# Fitting a nanobody to a nonpolar surface of inositol monophosphatase

A surface rich in leucine, valine and phenylalanine poses a problem of shape. Burying such side chains releases ordered water, but they offer little to orient a partner, and any backbone groups buried alongside them still need hydrogen bonds. The site considered here presented this problem across several strands, the adjoining loops and a short stretch of helix. It belonged to an inositol monophosphatase from Sphingomonadaceae, and the sequence used may represent a single domain of that protein.

Target sequence: MSKIHLVFGGRVKDPRGLDFEDLGQIDVVGFFADYKAAEKAWRGAAQRTVDDAEMKYVVVHLHKLLEPELG

Starting nanobody (VHH): QVQLQQSGGGLVQAGGSLRLSCAASGRTSSIILMGWFRQAPGKEREFVGGILVNGGTTTYADSVRGRFTISRDDAKATVYLQMNSLKPEDTAVYYCATVDLTQRGGGLSLFVIWGQGTQVTVSS

The two are predicted to dock like this:
């Protein structure tokens, strides 16, 4: 499977989790084939929101979610 | 829930064109991105391209950049893959996919929703 990474984030109800307040307000940063590009984008988004503990960004290994079921 | 129905595809000569469609139904207002993938016989499924619904930003695999174009029709909740200058190596089953973000008390669930696939065959 070609590697593909999704970076997105948004405001969460509890800073200890990923329970987003409003899925309609999710900030989709982008798709990246290279993990280092995805990490750089994630880090940039996290740094821009560092003073807001309720803003969370994640990198999803989308290619792993697209693989056949793993037993 | 979201369902994806694909259409288009078929047999075409090298150098020709095809347009694939991926129509979403159900809770379509929550769709934030759509991707196209393909799987040739004996090969792993590979990313072809994708579109962010908000803003319309597109991304393409290097092997198709300049030949394939993704567009959308928001009124029909449909995304298209325009494939031009087709080559025999483009022969594959093409899939559209989206990511469904669902929250239930204290957790985010992320699921991939696939279309049913459509065969594209490019003959010499």
């Amino acid at each position: 499977m070609s590697k593909i990474h999704l970076v997105f984030g948004g405001r969460v109800k509890d800073p200890r989790g990923l329970d987003f307040e409003d899925l309609g307000q999710i900030d989709v940063v982008g798709f990246f084939a290279d993990y280092k590009a995805a990490e750089k984008a994630w880090r940039g988004a996290a740094q821009r929101t560092v003073d807001d503990a309720e803003m969370k960004y994640v990198v999803v290994h989308l290619h792993k979610l697209l693989e056949p079921e793993l037993g | 829930q979201v369902q994806l129905q694909q259409s288009g595809g078929g047999l075409v000569q090298a150098g020709g064109s095809l347009r694939l469609s991926c129509a979403a139904s159900g809770r379509t207002s929550s769709i934030i991105l759509m991707g196209w993938f393909r799987q040739a016989p004996g090969k792993e499924r590979e990313f072809v391209g994708g579109i962010l619904v908000n803003g319309g930003t597109t991304t393409y695999a290097d092997s198709v950049r300049g030949r394939f174009t993704i567009s959308r029709d928001d009124a029909k909740a449909t995304v298209y893959l325009q494939m031009n200058s087709l080559k025999p190596e483009d022969t594959a089953v093409y899939y559209c996919a989206t990511v469904d973000l669902t929250q239930r008390g204290g957790g985010l669930s992320l699921f991939v929703i696939w279309g049913q696939g459509t065969q594209v065959t490019v003959s010499s």

Every structure and binding outcome described here was computed rather than measured. Residues are numbered sequentially along each chain, without an antibody numbering scheme. Each mutant was made from, and compared with, the best nanobody so far, called the parent sequence.

In the starting model, the nanobody's first two binding loops, CDR1 and CDR2, lay against target L6, V28 and F31. CDR3 covered a patch that included target F8, F20, L23, V60 and L65, while framework residues met both ends of the target chain.

## CDR3 and the surface around target L65

The first mutant carried V112M, near the end of CDR3, and predicted binding was essentially unchanged. Methionine lay against target L65 and L66, just as valine had, while binder R45 lost contact with target M1 and binder L110 with target L65. The longer side chain found no new partner, and the edit was not kept.

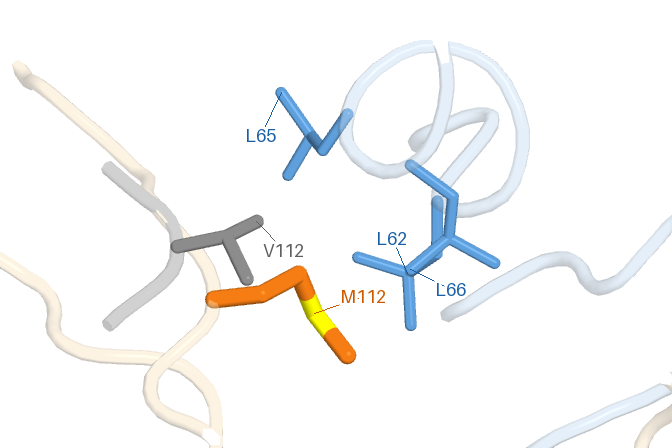
V112M is shown with the old side chain in gray, the new one in orange, and target L62, L65 and L66 in blue. In every panel, a dashed line is a polar contact in that particular model; only those that persist from model to model count as bonds in the text.

The next mutant combined M34T in CDR1, L52I in CDR2 and L110I in CDR3, and the set was computed to be favorable. Position 34 had no stable target contact before or after. Both isoleucines retained the target partners of the leucines they replaced: V28 and F31 for position 52, and F8, V60 and L65 for position 110. Elsewhere, binder T59 reached target F31 and binder L101 reached target I26, although binder L108 left target L18.

All three new side chains branch at the β carbon, which restricts their conformations and may have helped the loops settle. No single edit could be credited, and all three passed into the parent sequence.

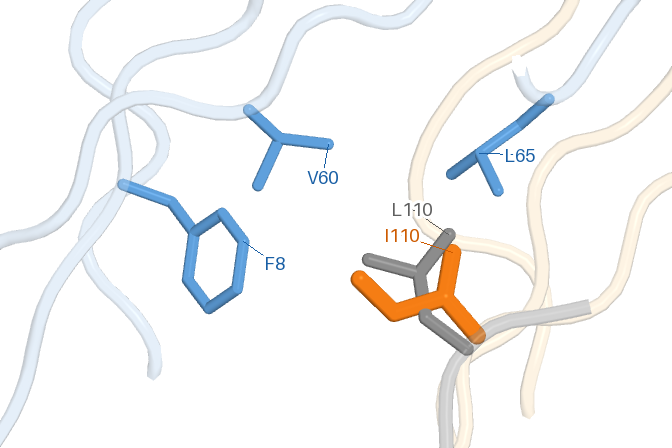
L110I is shown with target F8, V60 and L65.

V112M was tried on this new background and again left predicted binding about the same. Valine had touched target L65 and L66, whereas methionine touched only L65. Framework residues F37 and R45 also lost their respective contacts with target L66 and M1. Valine stayed.

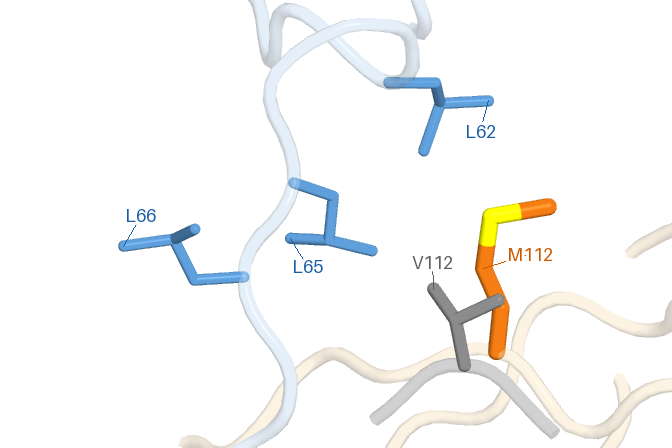
V112M is shown beside target L62, L65 and L66.

## CDR1 and CDR2 near target F31

The CDR2 edit I52V was computed to be neutral. Isoleucine had spanned target V28 and F31, and valine, one carbon smaller, reached only V28. The missing contact apparently mattered little, perhaps because other binder residues also covered that ring. The parent sequence retained isoleucine.

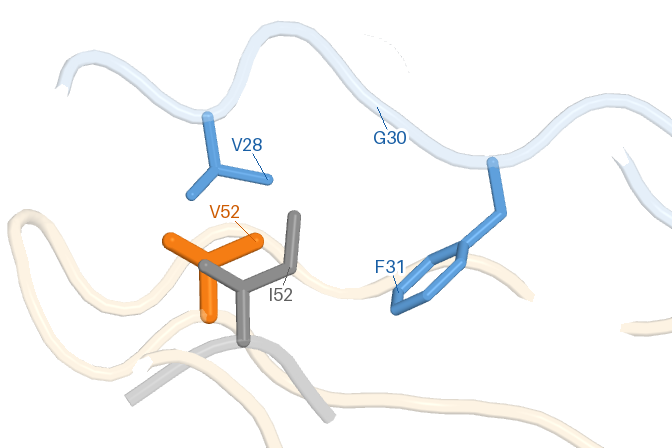
I52V is shown with target V28, G30 and F31.

L33A, in CDR1, was predicted to strengthen binding. Leucine had rested against target L6 and F31, and alanine kept only F31. In exchange, neighboring binder I32 gained target F8, framework E44 gained contact with target M1, and framework R45 formed a backbone-to-backbone hydrogen bond with target S2. A plausible reading is that the bulky leucine had propped the surfaces apart, so that trimming it let other residues approach. The edit was carried forward.

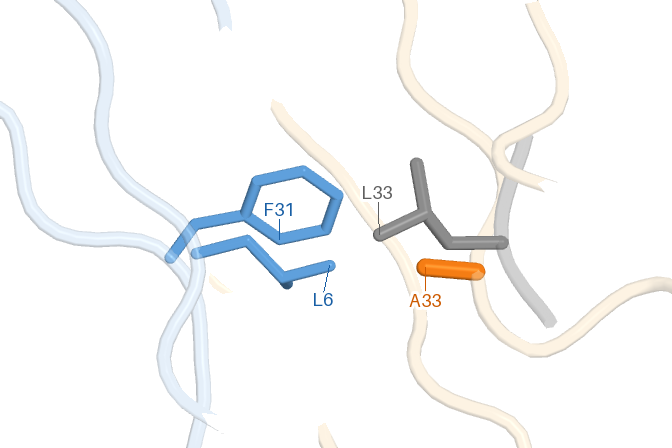
L33A is shown with target L6 and F31.

When I52V was repeated with A33 in place, predicted binding was unchanged. This time valine preserved both of isoleucine's contacts, with target V28 and F31. Either branched nonpolar side chain seemed adequate, and the edit was not adopted.

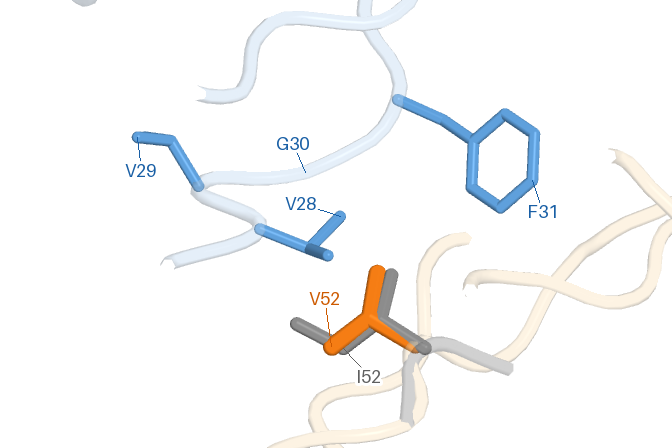
I52V is shown alongside target V28, V29, G30 and F31.

The CDR1 edit T34I reduced predicted binding. Threonine and isoleucine each only grazed target F31, so direct contact did not explain the result. The visible change was in CDR2, where N54 of the parent sequence lay against target D27 and V28 and hydrogen-bonded to the V28 backbone. The mutant lost these interactions, suggesting that a larger, nonpolar residue at position 34 disturbed the adjacent loop. Threonine was retained.

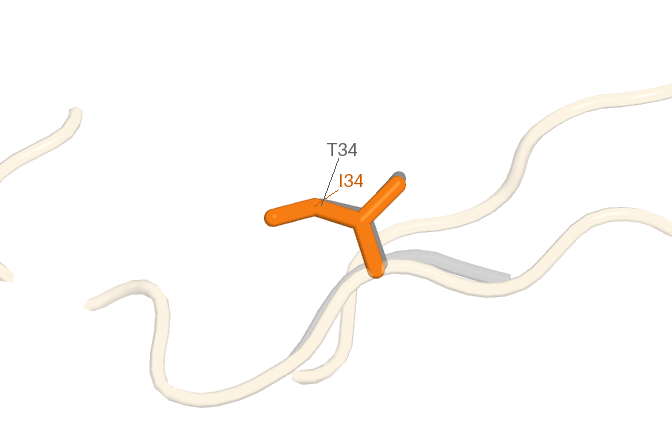
T34I is shown with no target residue close enough to be drawn.

I51F, in CDR2, was computed to be strongly unfavorable. Neither side chain made more than glancing contact with target F31. Binder I52 gained target G30, but binder N54 again lost its packing against target D27 and V28 and its bond to the V28 backbone. Accommodating the aromatic ring probably displaced the loop, an example of how a residue can matter while hardly meeting the target. The mutant was discarded.

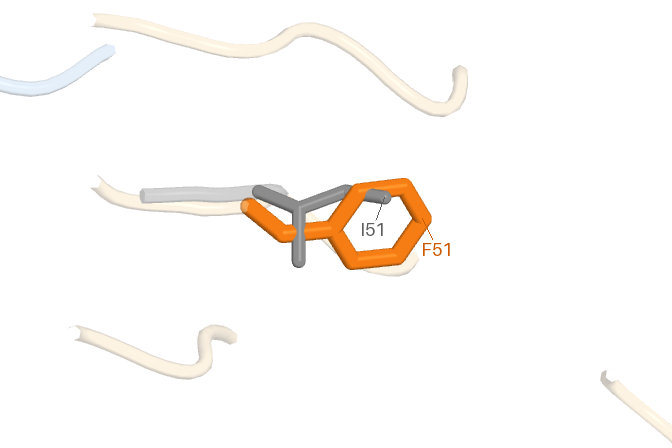
I51F is shown alone, as no target residue is near enough to draw.

## The CDR2 backbone contacts and the end of CDR3

A mutant bearing T34S in CDR1, N54G in CDR2 and V112T in CDR3 was predicted to weaken binding. Serine at position 34, like threonine, scarcely reached target F31. Asparagine at position 54 had hydrogen-bonded to the backbone of target I26 and V28 and lain against D27 and V28, whereas glycine made no lasting contact. At position 112, valine's contact with target L66 gave way to threonine's marginal approach to L62 and L65. Framework F37 gained target I4.

Removing an amide that paired with the target backbone was a likely cost, but so was placing a hydroxyl group near leucines. These effects could not be separated, and none of the edits was kept.

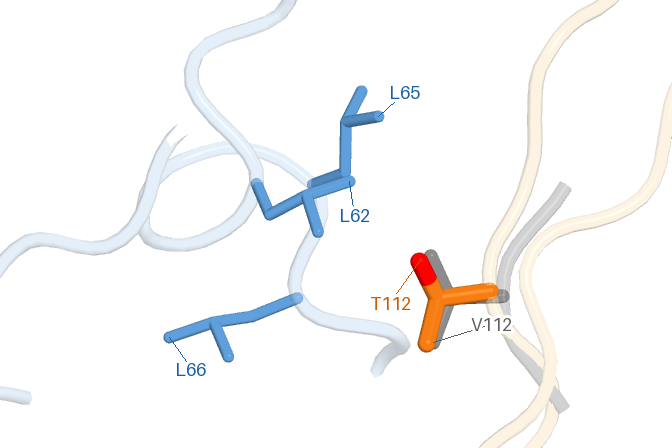
V112T is shown with target L62, L65 and L66.

With I52Q in CDR2, predicted binding was reduced. Glutamine stayed against target V28 and hydrogen-bonded to its backbone, but gave up target F31. Binder N54 lost its own bond to that backbone, along with its contact with target D27, and framework E44 lost packing against target M1. Binder I32 and V112 gained target I26 and L65, respectively. The new hydrogen bond thus seemed merely to replace an existing one, while putting a polar group where nonpolar ones had fitted. Isoleucine remained.

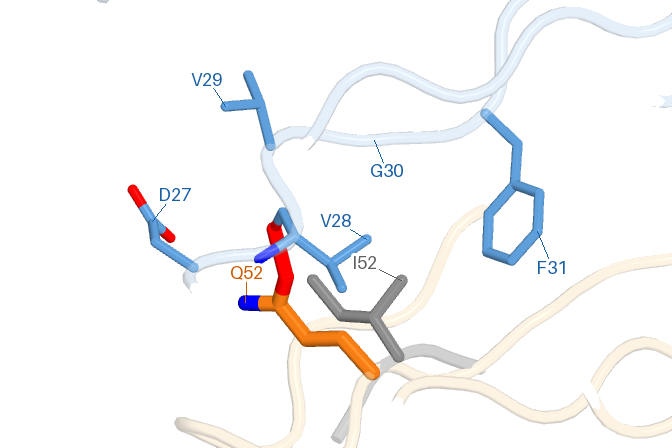
I52Q is shown with target D27, V28, V29, G30 and F31.

## The patch around target F8

The CDR1 edit I32L was computed to be unfavorable. Isoleucine had nestled among target L6, F8 and V28, and leucine kept these partners and added I26. However, L108 in CDR3 lost target F8 and L18. Because leucine and isoleucine are isomers, the result pointed to shape: moving the branch may have altered how the two loops shared the patch. The edit was rejected.

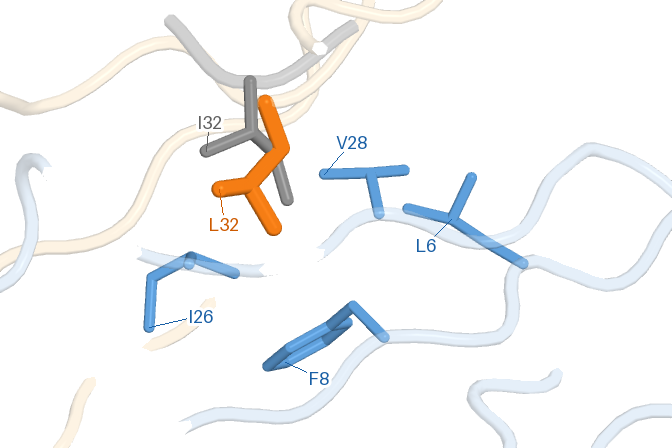
I32L is shown among target L6, F8, I26 and V28.

Together, I32T and G35S in CDR1 and I110V in CDR3 greatly reduced predicted binding. Threonine at position 32 kept target V28 but lost L6 and F8, and valine at position 110 kept target L65 but lost F8 and V60. Serine at position 35 met target F31, which glycine had only brushed. Framework F37 gained target I4, while binder R45, N54 and L108 lost packing against target M1, D27 and L18, respectively.

Two smaller side chains had withdrawn from the same target phenylalanine, probably leaving it poorly covered, although each edit's share was unknown. The parent sequence stood.

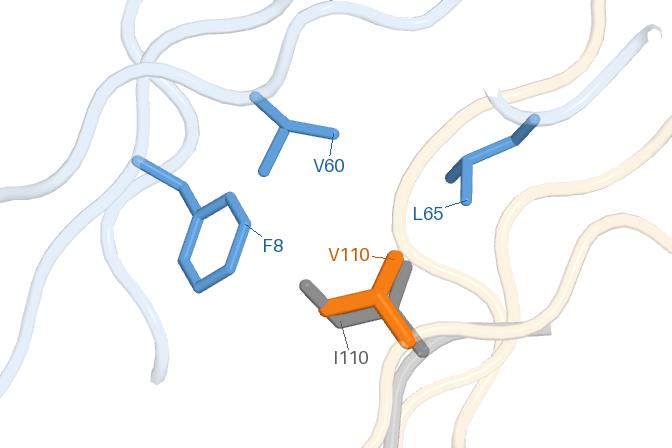
I110V is shown with target F8, V60 and L65.

L101Y, in CDR3, was predicted to weaken binding severely. Leucine had fitted among target F8, L23 and I26, whereas tyrosine reached only L23, and binder I32 also lost target V28. A flat ring tipped with a hydroxyl was apparently a poor substitute for a compact aliphatic group here, and leucine was kept.

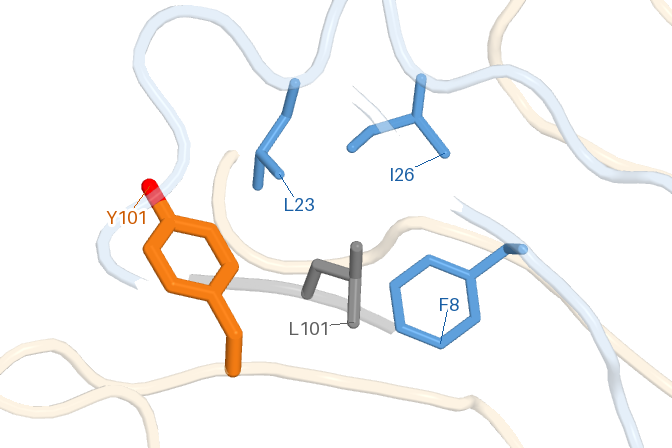
L101Y is shown with target F8, L23 and I26.

## The target's C-terminal leucines and the strand from D27 to F31

The CDR3 edit V112F made no appreciable difference to predicted binding. Phenylalanine touched target L66, as valine did in the parent sequence, and binder L108 lost target L18. The position seemed to have room for a ring without profiting from it, so the edit was dropped.

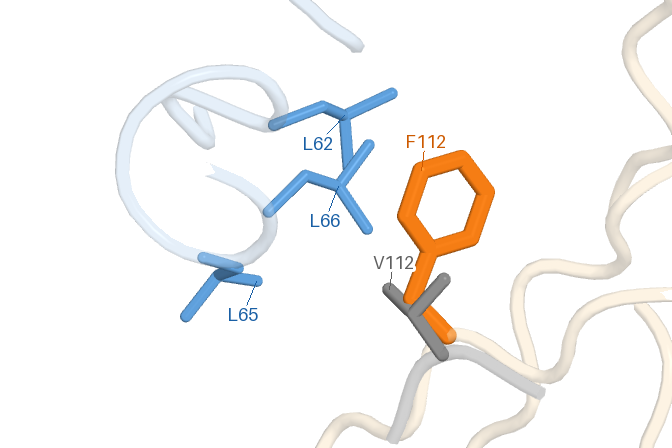
V112F is shown with target L62, L65 and L66.

T59Y, in CDR2, left predicted binding about where it was. Threonine had contacted target F31; tyrosine kept that contact, added G30 and hydrogen-bonded to the backbone of target V29. The extra contacts brought no evident benefit, possibly because the groups forming the bond had to give up water. The parent sequence kept threonine.

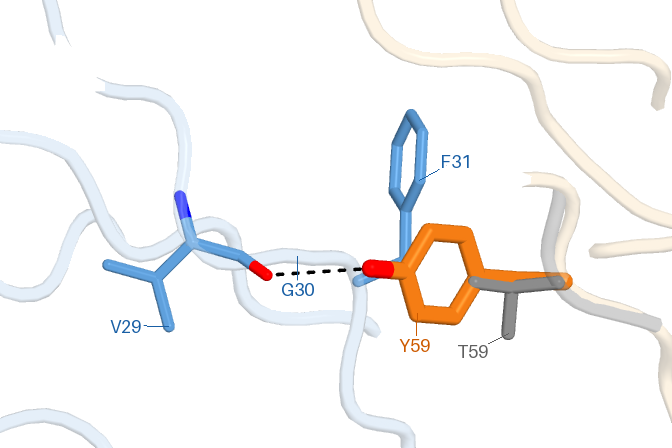
T59Y is shown beside target V29, G30 and F31.

I32F, in CDR1, was computed to be highly unfavorable. The ring retained isoleucine's contacts with target L6, F8 and V28 and added I26, but binder N54 lost target D27 and V28, including the V28 backbone bond. As with leucine, a wider reach at position 32 came with losses in another loop, suggesting that isoleucine best fitted the shared space. It was retained.

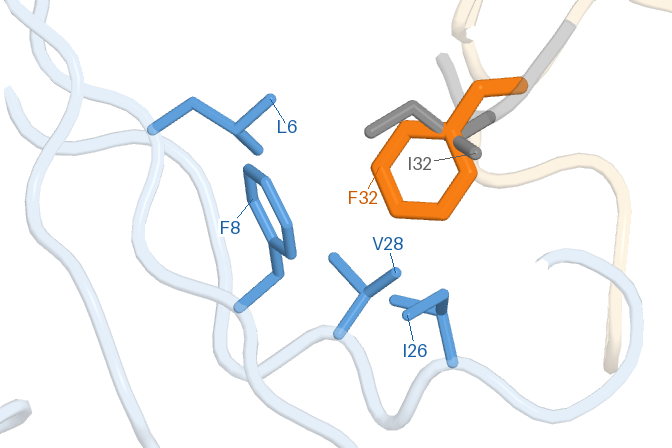
I32F is shown with target L6, F8, I26 and V28.

Predicted binding fell with the CDR2 edit V53F. Valine had only skimmed target V28, and phenylalanine found no stable partner. Its neighbor N54 lost contact with target D27 and V28 and the hydrogen bond to the latter. Added bulk probably shifted the loop while offering nothing in return, and the edit was set aside.

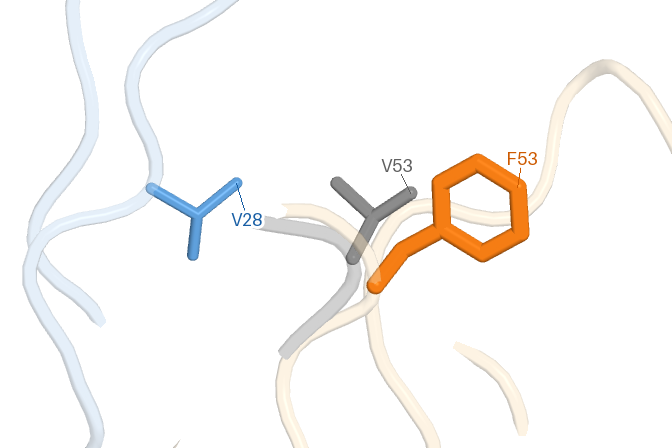
V53F is shown with target V28.

V112M was made again in CDR3, now in the parent sequence containing A33, and predicted binding improved. Valine had touched target L66, whereas methionine settled against L62 and L65. Framework F37 exchanged target L66 for I4. Framework E44 lost its hydrogen bond to the backbone of target M1 but gained packing and a hydrogen bond with target S2, and binder L108 lost target F8.

This edit had twice been neutral, and only L33A distinguished the present background from that of the previous attempt. The smaller residue may have seated the nanobody so that a flexible methionine could reach target L62. The edit was kept.

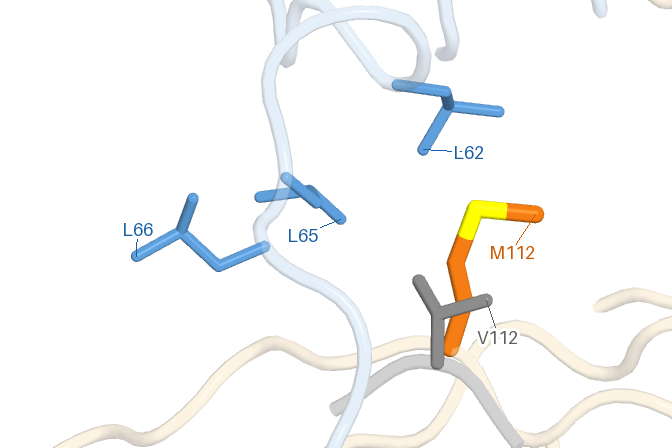
V112M is shown next to target L62, L65 and L66.

## The whole interface

The best design carried L33A, M34T, L52I, L110I and V112M. Its predicted binding was greatly improved over that of the starting nanobody, and its interface was modelled with confidence.

Final nanobody: QVQLQQSGGGLVQAGGSLRLSCAASGRTSSIIATGWFRQAPGKEREFVGGIIVNGGTTTYADSVRGRFTISRDDAKATVYLQMNSLKPEDTAVYYCATVDLTQRGGGLSIFMIWGQGTQVTVSS

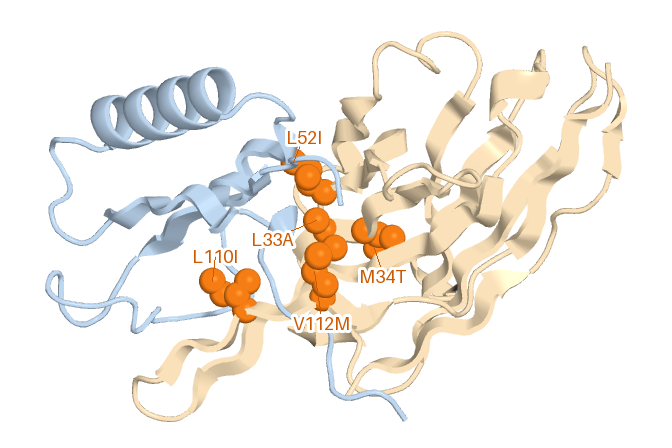
The final complex is shown with the target in pale blue, the binder in pale orange, and the side chains that differ from the start as orange spheres.

The predictions favored branched aliphatic side chains around target F8, supplied by binder I32, L101 and I110. Near target F31, they favored a small alanine at binder position 33 and either isoleucine or valine at 52. Methionine at 112 covered target L62 and L65, but improved predicted binding only once A33 was present. Binder L108 covered target L18 and F20, and framework F37 and F47 met target I4.

Polar groups bordered this nonpolar core in the final model. Binder N54 hydrogen-bonded to the backbone of target I26 and V28, binder Q103 to target D19 and the F20 backbone, and framework E44 and R45 to target S2. Of these binder residues only N54 was ever edited, but every mutant that lost its contacts had reduced predicted binding.

The predictions argued against aromatic residues at binder positions 32, 51, 53 and 101, leucine at 32, isoleucine at 34 and glutamine at 52, and against the combination that shrank both 32 and 110. Rings at 59 and 112 were tolerated without gain. Overall, they favored side chains that filled the nonpolar surface closely while leaving CDR2 paired with the target backbone.